The target was the C2 domain of human X-linked retinitis pigmentosa GTPase regulator-interacting protein 1: GGRKAQEEEFRSESWEPQNELWIEITKCCGLRSRWLGTQPSPYAVYRFFTFSDHDTAIIPASNNPYFRDQARFPVLVTSDLDHYLRREALSIHVFDDEDLEPGSYLGRARVPLLPLAKNESIKGDF

The starting binder was a 124-residue nanobody: QVQLVETGGGLVQPGGSLRLSCTASGFTFSERTMNWVRQAPGKGLEWLSGITGSGGRTSYADSVKGRFTISRDNAKNTLYLQMNSLQPDDTAVYFCARGRRNAVNPGGFYIKYWGQGTQVTVSS

Residues are numbered sequentially along each chain, not by an antibody scheme. The site on the target combined a largely aromatic strand surface (Tyr43, Val45, His93, Phe95) with acidic loops. The binder's CDR3 covered the strands and reached target Asp53 and Asp55, while CDR1 and CDR2 met the target loop bearing Asp97, Glu98 and Leu100.

All structures and outcomes here are computed predictions, with no measurements behind them. Each round made replacements in the parent, the best design so far, and because they came in groups, their individual roles could only be inferred.

## Round 1: E31Y, R101H, V104Y

Put simply, E31Y, R101H and V104Y probably made the modelled binder stick less tightly. In the parent, Glu31 lay against target Pro60, Val104 against target Arg47, and Arg101 hydrogen-bonded to the target backbone from Asp99 to Glu101. The variant could not be placed reliably, so its contacts offered no explanation. The parent was kept.

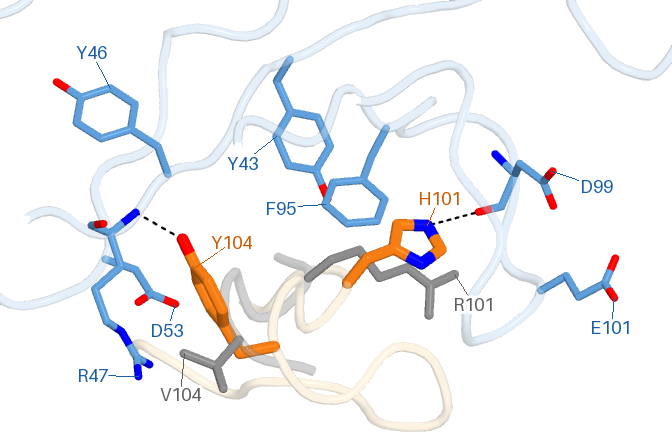
R101H and V104Y near target Tyr43, Arg47 and Phe95, with old side chains gray, new ones orange and target residues blue. Only one of the repeated predictions is pictured each time, with dashes for its possible hydrogen bonds; only those that persist from model to model count as bonds in the text.

## Round 2: R32N, R101Y, N102S

With R32N, R101Y and N102S, predicted binding stayed roughly put. Binder Tyr101 rested on target Phe95 and Pro102, perhaps offsetting arginine's lost hydrogen bonds with ring packing. Binder Asn32 and Ser102 only grazed the surface, and binder Arg100 lost its salt bridge to target Asp53. Nothing was carried forward.

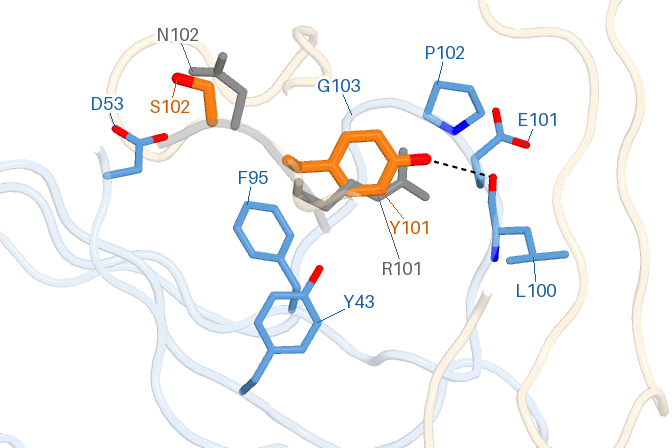
R101Y and N102S with target Asp53, Phe95 and Pro102.

## Round 3: T33S, G56D, R101K

Of the parent and the T33S, G56D, R101K variant, the better predicted binder was probably the parent, which stayed. Binder Asp56 may have brought negative charge too near target Glu98, and lysine offers fewer hydrogen-bond donors than the arginine it replaced. Without a dependable model of the complex, both ideas remained conjecture.

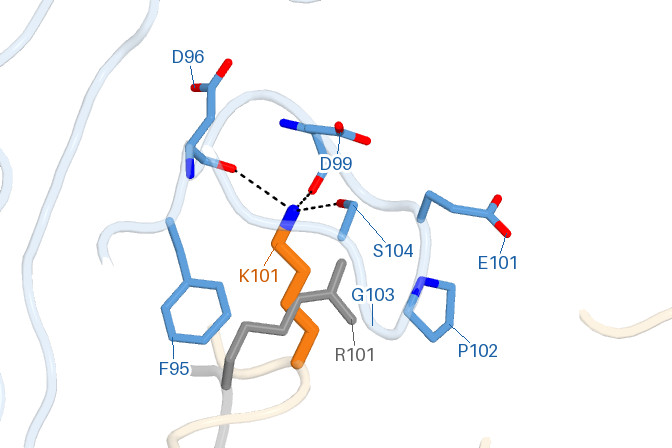
R101K with target Phe95, Asp99 and Glu101.

## Round 4: E31V, R57D, A103Q

Relative to the parent, E31V, R57D and A103Q were predicted to strongly disfavor complex formation, and were dropped. Binder Arg57 had paired with target Glu98, and the small binder Ala103 had fitted against target Val45, Tyr46 and Asp53. Charge reversal and crowding were plausible causes, although no trustworthy pose emerged.

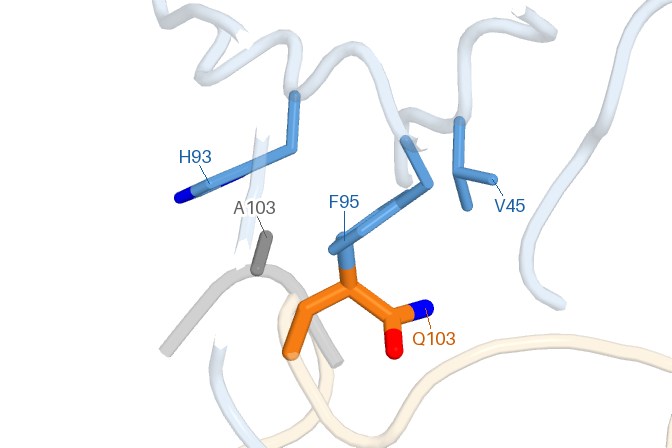
A103Q near target Val45, His93 and Phe95, with the old binder laid onto the new pose.

## Round 5: R32N, T33S

In the model, R32N and T33S left the nanobody better at binding the target. Binder Ser33 kept threonine's main-chain hydrogen bond to target Asp97, but its hydroxyl engaged the aspartate's side chain instead of its backbone. A charged acceptor may have suited it better. Binder Asn32 only brushed target Ile58, where arginine had packed. This variant became the parent.

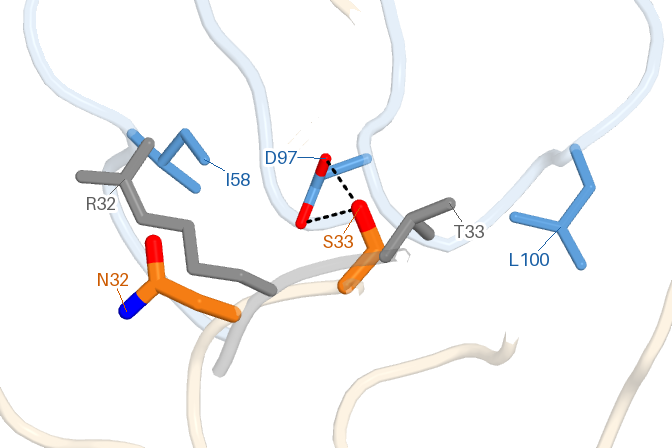
T33S and R32N with target Ile58, Asp97 and Leu100.

## Round 6: G107S, Y110R

Swapping in G107S and Y110R gave a stronger predicted binder. Binder Tyr110 had hydrogen-bonded to target Asp55, whereas arginine formed salt bridges with both Asp53 and Asp55, a natural match for this acidic pair. Binder Ser107 added contact with target Pro102 and a hydrogen bond to the backbone of target Gly103. Either could have helped, and both were carried forward.

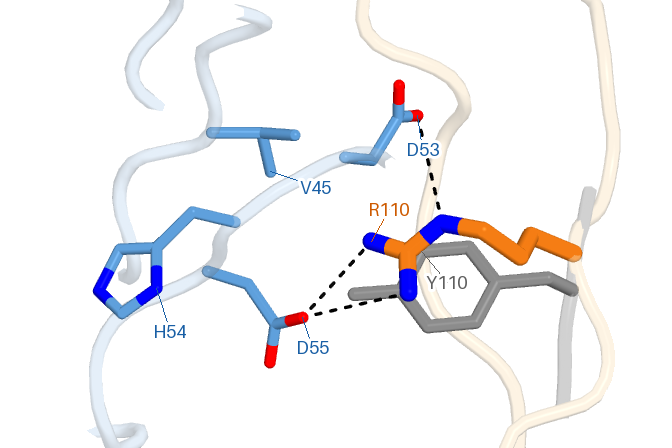
Y110R with target Asp53, His54 and Asp55.

## Round 7: R101P, F109M

R101P and F109M made the modelled binder stick far less tightly. Binder Arg101 had touched target Tyr43 and Phe95 and hydrogen-bonded to the adjoining loop backbone. Proline, which donates no hydrogen bonds, held no steady contact, and neither residue at binder position 109 did. The pose shifted, and binder Arg100 lost its salt bridge to target Asp55. The parent stood.

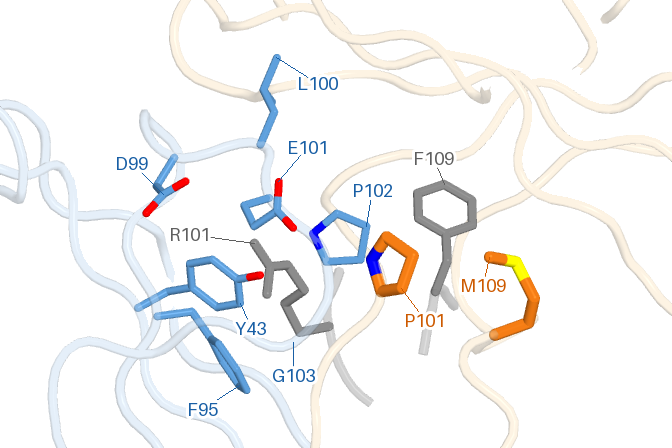
R101P and F109M with target Tyr43, Phe95 and Asp99.

## Round 8: R100I, R101P, N102S

With R100I, R101P and N102S, predicted binding went up. This time binder Pro101 settled against target Tyr43 and Phe95, aromatic partners well suited to its ring. Binder Ile100 gave up arginine's salt bridge but still lay on target Tyr43 and Asp55. Binder Ser102 remained marginal, and binder Arg98 gained a salt bridge to target Asp97. The contrast with round 7 suggested that proline's value depended on its neighbors. All three replacements entered the parent.

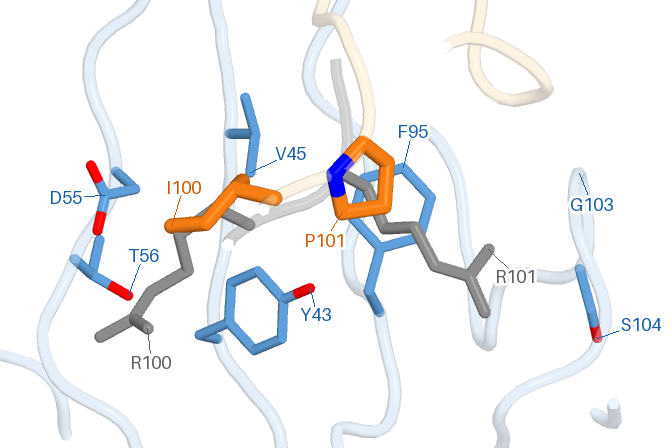
R101P and R100I with target Tyr43, Asp55 and Phe95.

## Round 9: P101K, A103N, R110L

Between the parent and the P101K, A103N, R110L variant, the prediction favored the parent, which was retained. Binder Lys101 and Asn103 gained hydrogen bonds, including to target Ser104 and His93 respectively. However, binder Leu110 could not pair with the charge of target Asp53, and binder Arg98 lost its bridge to target Asp97. The new bonds apparently did not repay those losses.

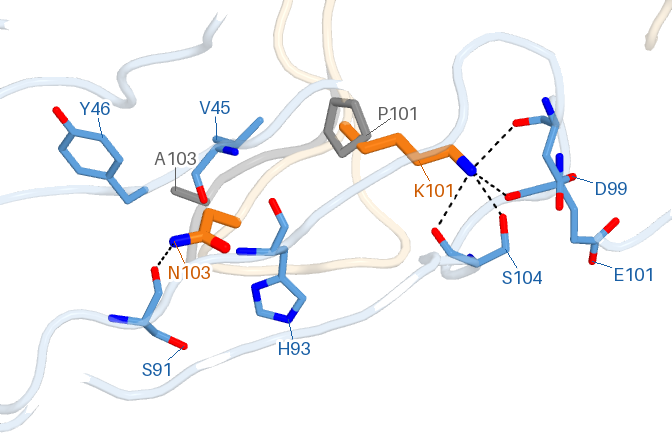
A103N and P101K with target Val45, His93 and Ser104.

## Round 10: S33T, V104S, R110Y

Relative to the parent, S33T, V104S and R110Y strongly disfavored the computed complex and were discarded. Binder Ser104 lost valine's contact with target Arg47, and binder Tyr110 touched target Asp53 without a salt bridge. Since binder Thr33 remained hydrogen-bonded to target Asp97, the CDR3 changes seemed the likelier causes.

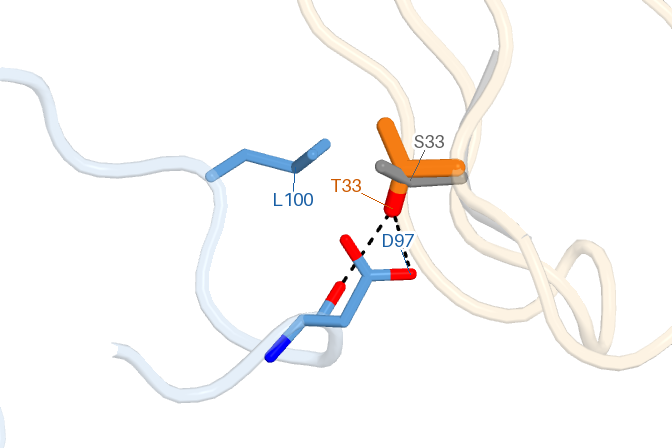
S33T with target Asp97 and Leu100.

## Round 11: N32M, P101F, P106H

In the model, N32M, P101F and P106H left the nanobody much worse at binding. Binder Pro106 had rested on target His93 and Phe95, its backbone bonded to target Gly103. In a shifted pose, histidine bonded to target Arg47 instead, and binder Phe101 left target Phe95. Binder Met32 packed against target Ile58, seemingly small compensation for the lost aromatic contacts. The parent was unchanged.

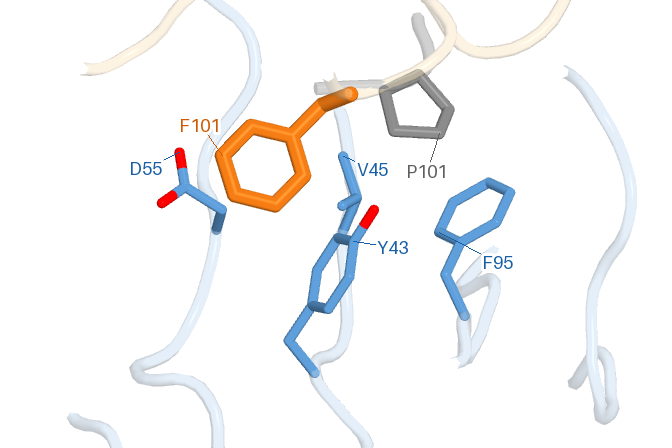
P101F with target Tyr43, Asp55 and Phe95.

## Round 12: G53S, I100L, G108A

Swapping in G53S, I100L and G108A gave about an equally good predicted binder, which was not adopted. Binder Leu100 covered target Tyr43 and Asp55 as isoleucine had, and binder Ala108 made no lasting contact. Binder Ser53 gained a hydrogen bond to target Glu98 while binder Arg57 lost one, possibly an even trade.

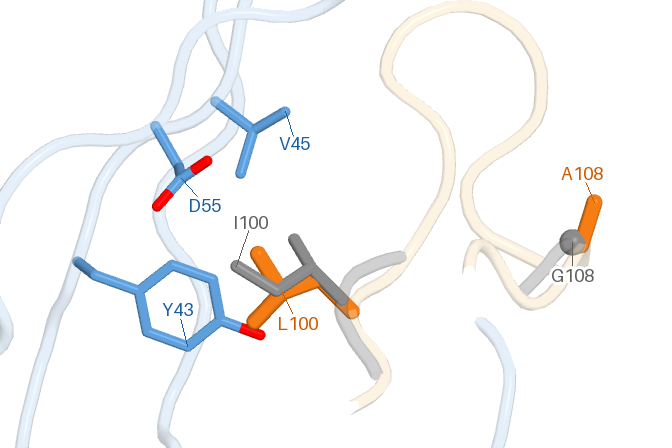
I100L and G108A with target Tyr43, Val45 and Asp55.

## Round 13: R57V, R110N

Put simply, R57V and R110N were predicted to make the binder stick far less tightly. Binder Val57 lost arginine's packing on target Trp35 and its salt bridge to target Glu98. Binder Asn110 offered target Asp53 a hydrogen bond in place of an ion pair. Removing two positive charges facing an acidic surface was the likely cost, and the parent was kept.

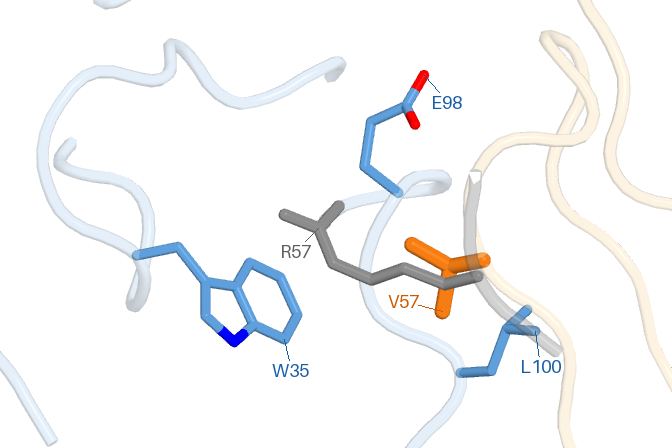
R57V with target Trp35, Glu98 and Leu100.

## Round 14: E31H, S59D, A103H

With E31H, S59D and A103H, predicted binding fell sharply. Binder His31 and Asp59 preserved the contacts with target Pro60 and Leu100 respectively. Binder His103, however, left alanine's place against target Tyr46, Arg47 and Asp53, and the pose moved, suggesting that the ring did not fit. None was retained.

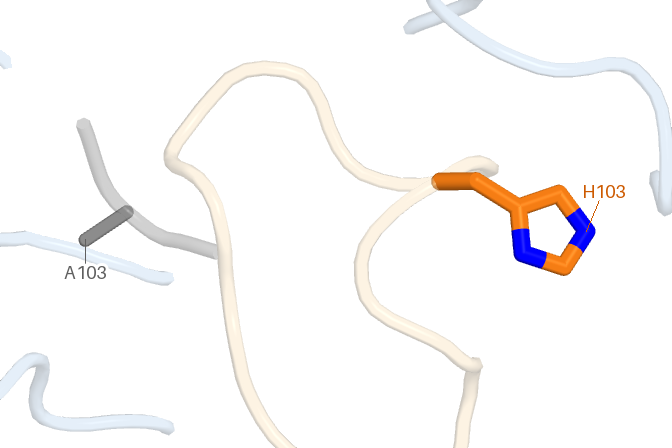
A103H, with the old binder laid onto the new pose and no target residue close enough to draw.

## Round 15: R57W, P101L

Of the parent and the R57W, P101L variant, the better predicted binder was by far the parent, which stayed. Binder Trp57 lost arginine's hold on target Trp35 and Glu98, and binder Leu101 lay on target Tyr43 and Asp55, away from Phe95. The pose shifted. Hydrophobic bulk seemed a poor substitute for arginine's charge or proline's shape.

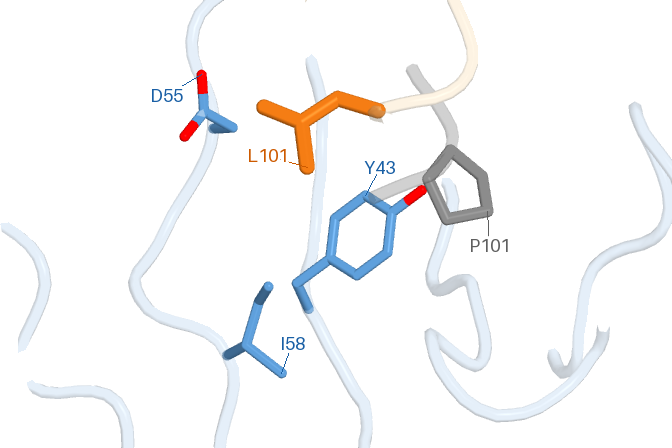
P101L near target Tyr43, Asp55 and Ile58, with the old binder laid onto the new pose.

## Round 16: I100Y, P106Q

Relative to the parent, I100Y and P106Q were computed to greatly disfavor complex formation, and were set aside. In an altered pose, binder Tyr100 spread over target Tyr43, Val45 and Phe95, while binder Gln106 lost all of proline's contacts. As in round 11, removing binder Pro106 accompanied a large loss, though neither round isolated it.

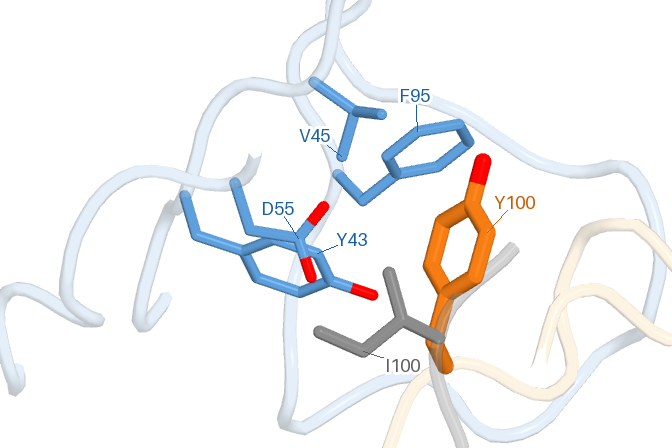
I100Y with target Tyr43, Val45 and Phe95.

## Round 17: S33R, I51L, I100F

In the model, S33R, I51L and I100F left binding hardly better or worse. Binder Arg33 added a salt bridge to target Asp97, binder Phe100 kept isoleucine's partners, and binder Leu51 stayed peripheral. Losses elsewhere, including the contact of binder Ser59 with target Leu100, may have cancelled any gain. The parent remained.

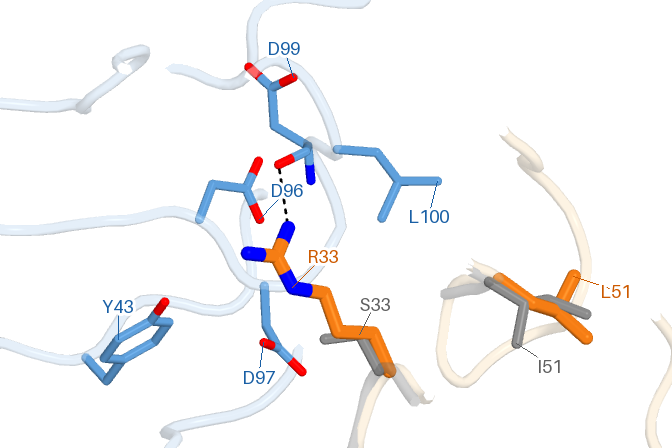
S33R and I51L with target Asp97, Asp99 and Leu100.

## Round 18: P101R, R110E, I111P

Swapping in P101R, R110E and I111P gave a weaker predicted binder, which was dropped. Binder Glu110 lost contact with target Asp53, as expected of like charges. Binder Arg101 still reached target Tyr43 and Phe95, and binder Pro111 made no steady contact, but the salt bridges from binder Arg57 and Arg98 disappeared.

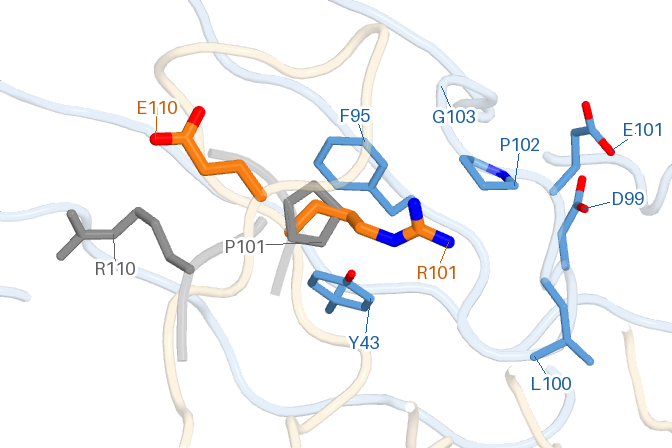
P101R and R110E with target Tyr43, Phe95 and Asp99.

## Round 19: G56S, G99L, I100V

G56S, G99L and I100V made the modelled binder stick slightly more tightly. Binder Ser56 added a hydrogen bond to target Glu98, a possible source of the gain. The smaller binder Val100 kept contact with target Asp55 but not Tyr43, and binder Leu99, like glycine before it, had no steady partner. All three were carried forward.

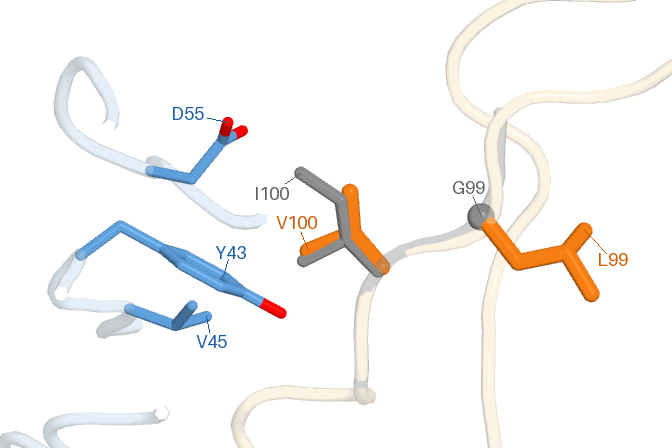
I100V and G99L with target Tyr43, Val45 and Asp55.

## The resulting design

The round 19 variant was the best overall, and was predicted to bind far better than the starting nanobody: QVQLVETGGGLVQPGGSLRLSCTASGFTFSENSMNWVRQAPGKGLEWLSGITGSGSRTSYADSVKGRFTISRDNAKNTLYLQMNSLQPDDTAVYFCARLVPSAVNPSGFRIKYWGQGTQVTVSS

It carried R32N, T33S, G56S, G99L, R100V, R101P, N102S, G107S and Y110R, and its interface was modelled with confidence.

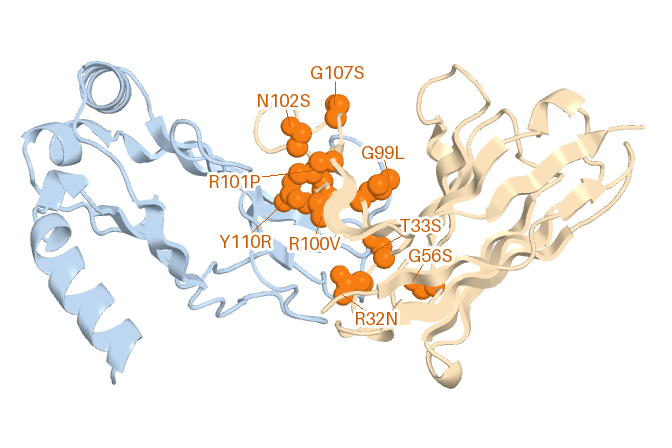
The final complex, with the target pale blue, the binder pale orange and side chains that differ from the start as orange spheres.

## What the target wanted

The predictions favored positive charges and small hydrogen-bond donors facing the acidic loops. Binder Arg57 and Ser56 served target Glu98, binder Arg98 and Ser33 served target Asp97, and binder Arg110 and Lys112 covered the target's Asp53 and Asp55 pair.

Over the strands and their edges, they favored compact nonpolar residues: binder Pro101 and Pro106 on target Tyr43, His93 and Phe95, and binder Ala103 and Val104 beside target Arg47. Binder position 100 was more permissive, accepting isoleucine, leucine, phenylalanine or valine, and Pro101 was favored only in designs with such a neighbor and with Ser102.

The changes to avoid in the binder, each seen only alongside other replacements, were removing arginine at 57 or 110, enlarging Ala103, and replacing Val104 or either established CDR3 proline. Additional hydrogen bonds did not rescue predicted binding when salt bridges and close packing were lost.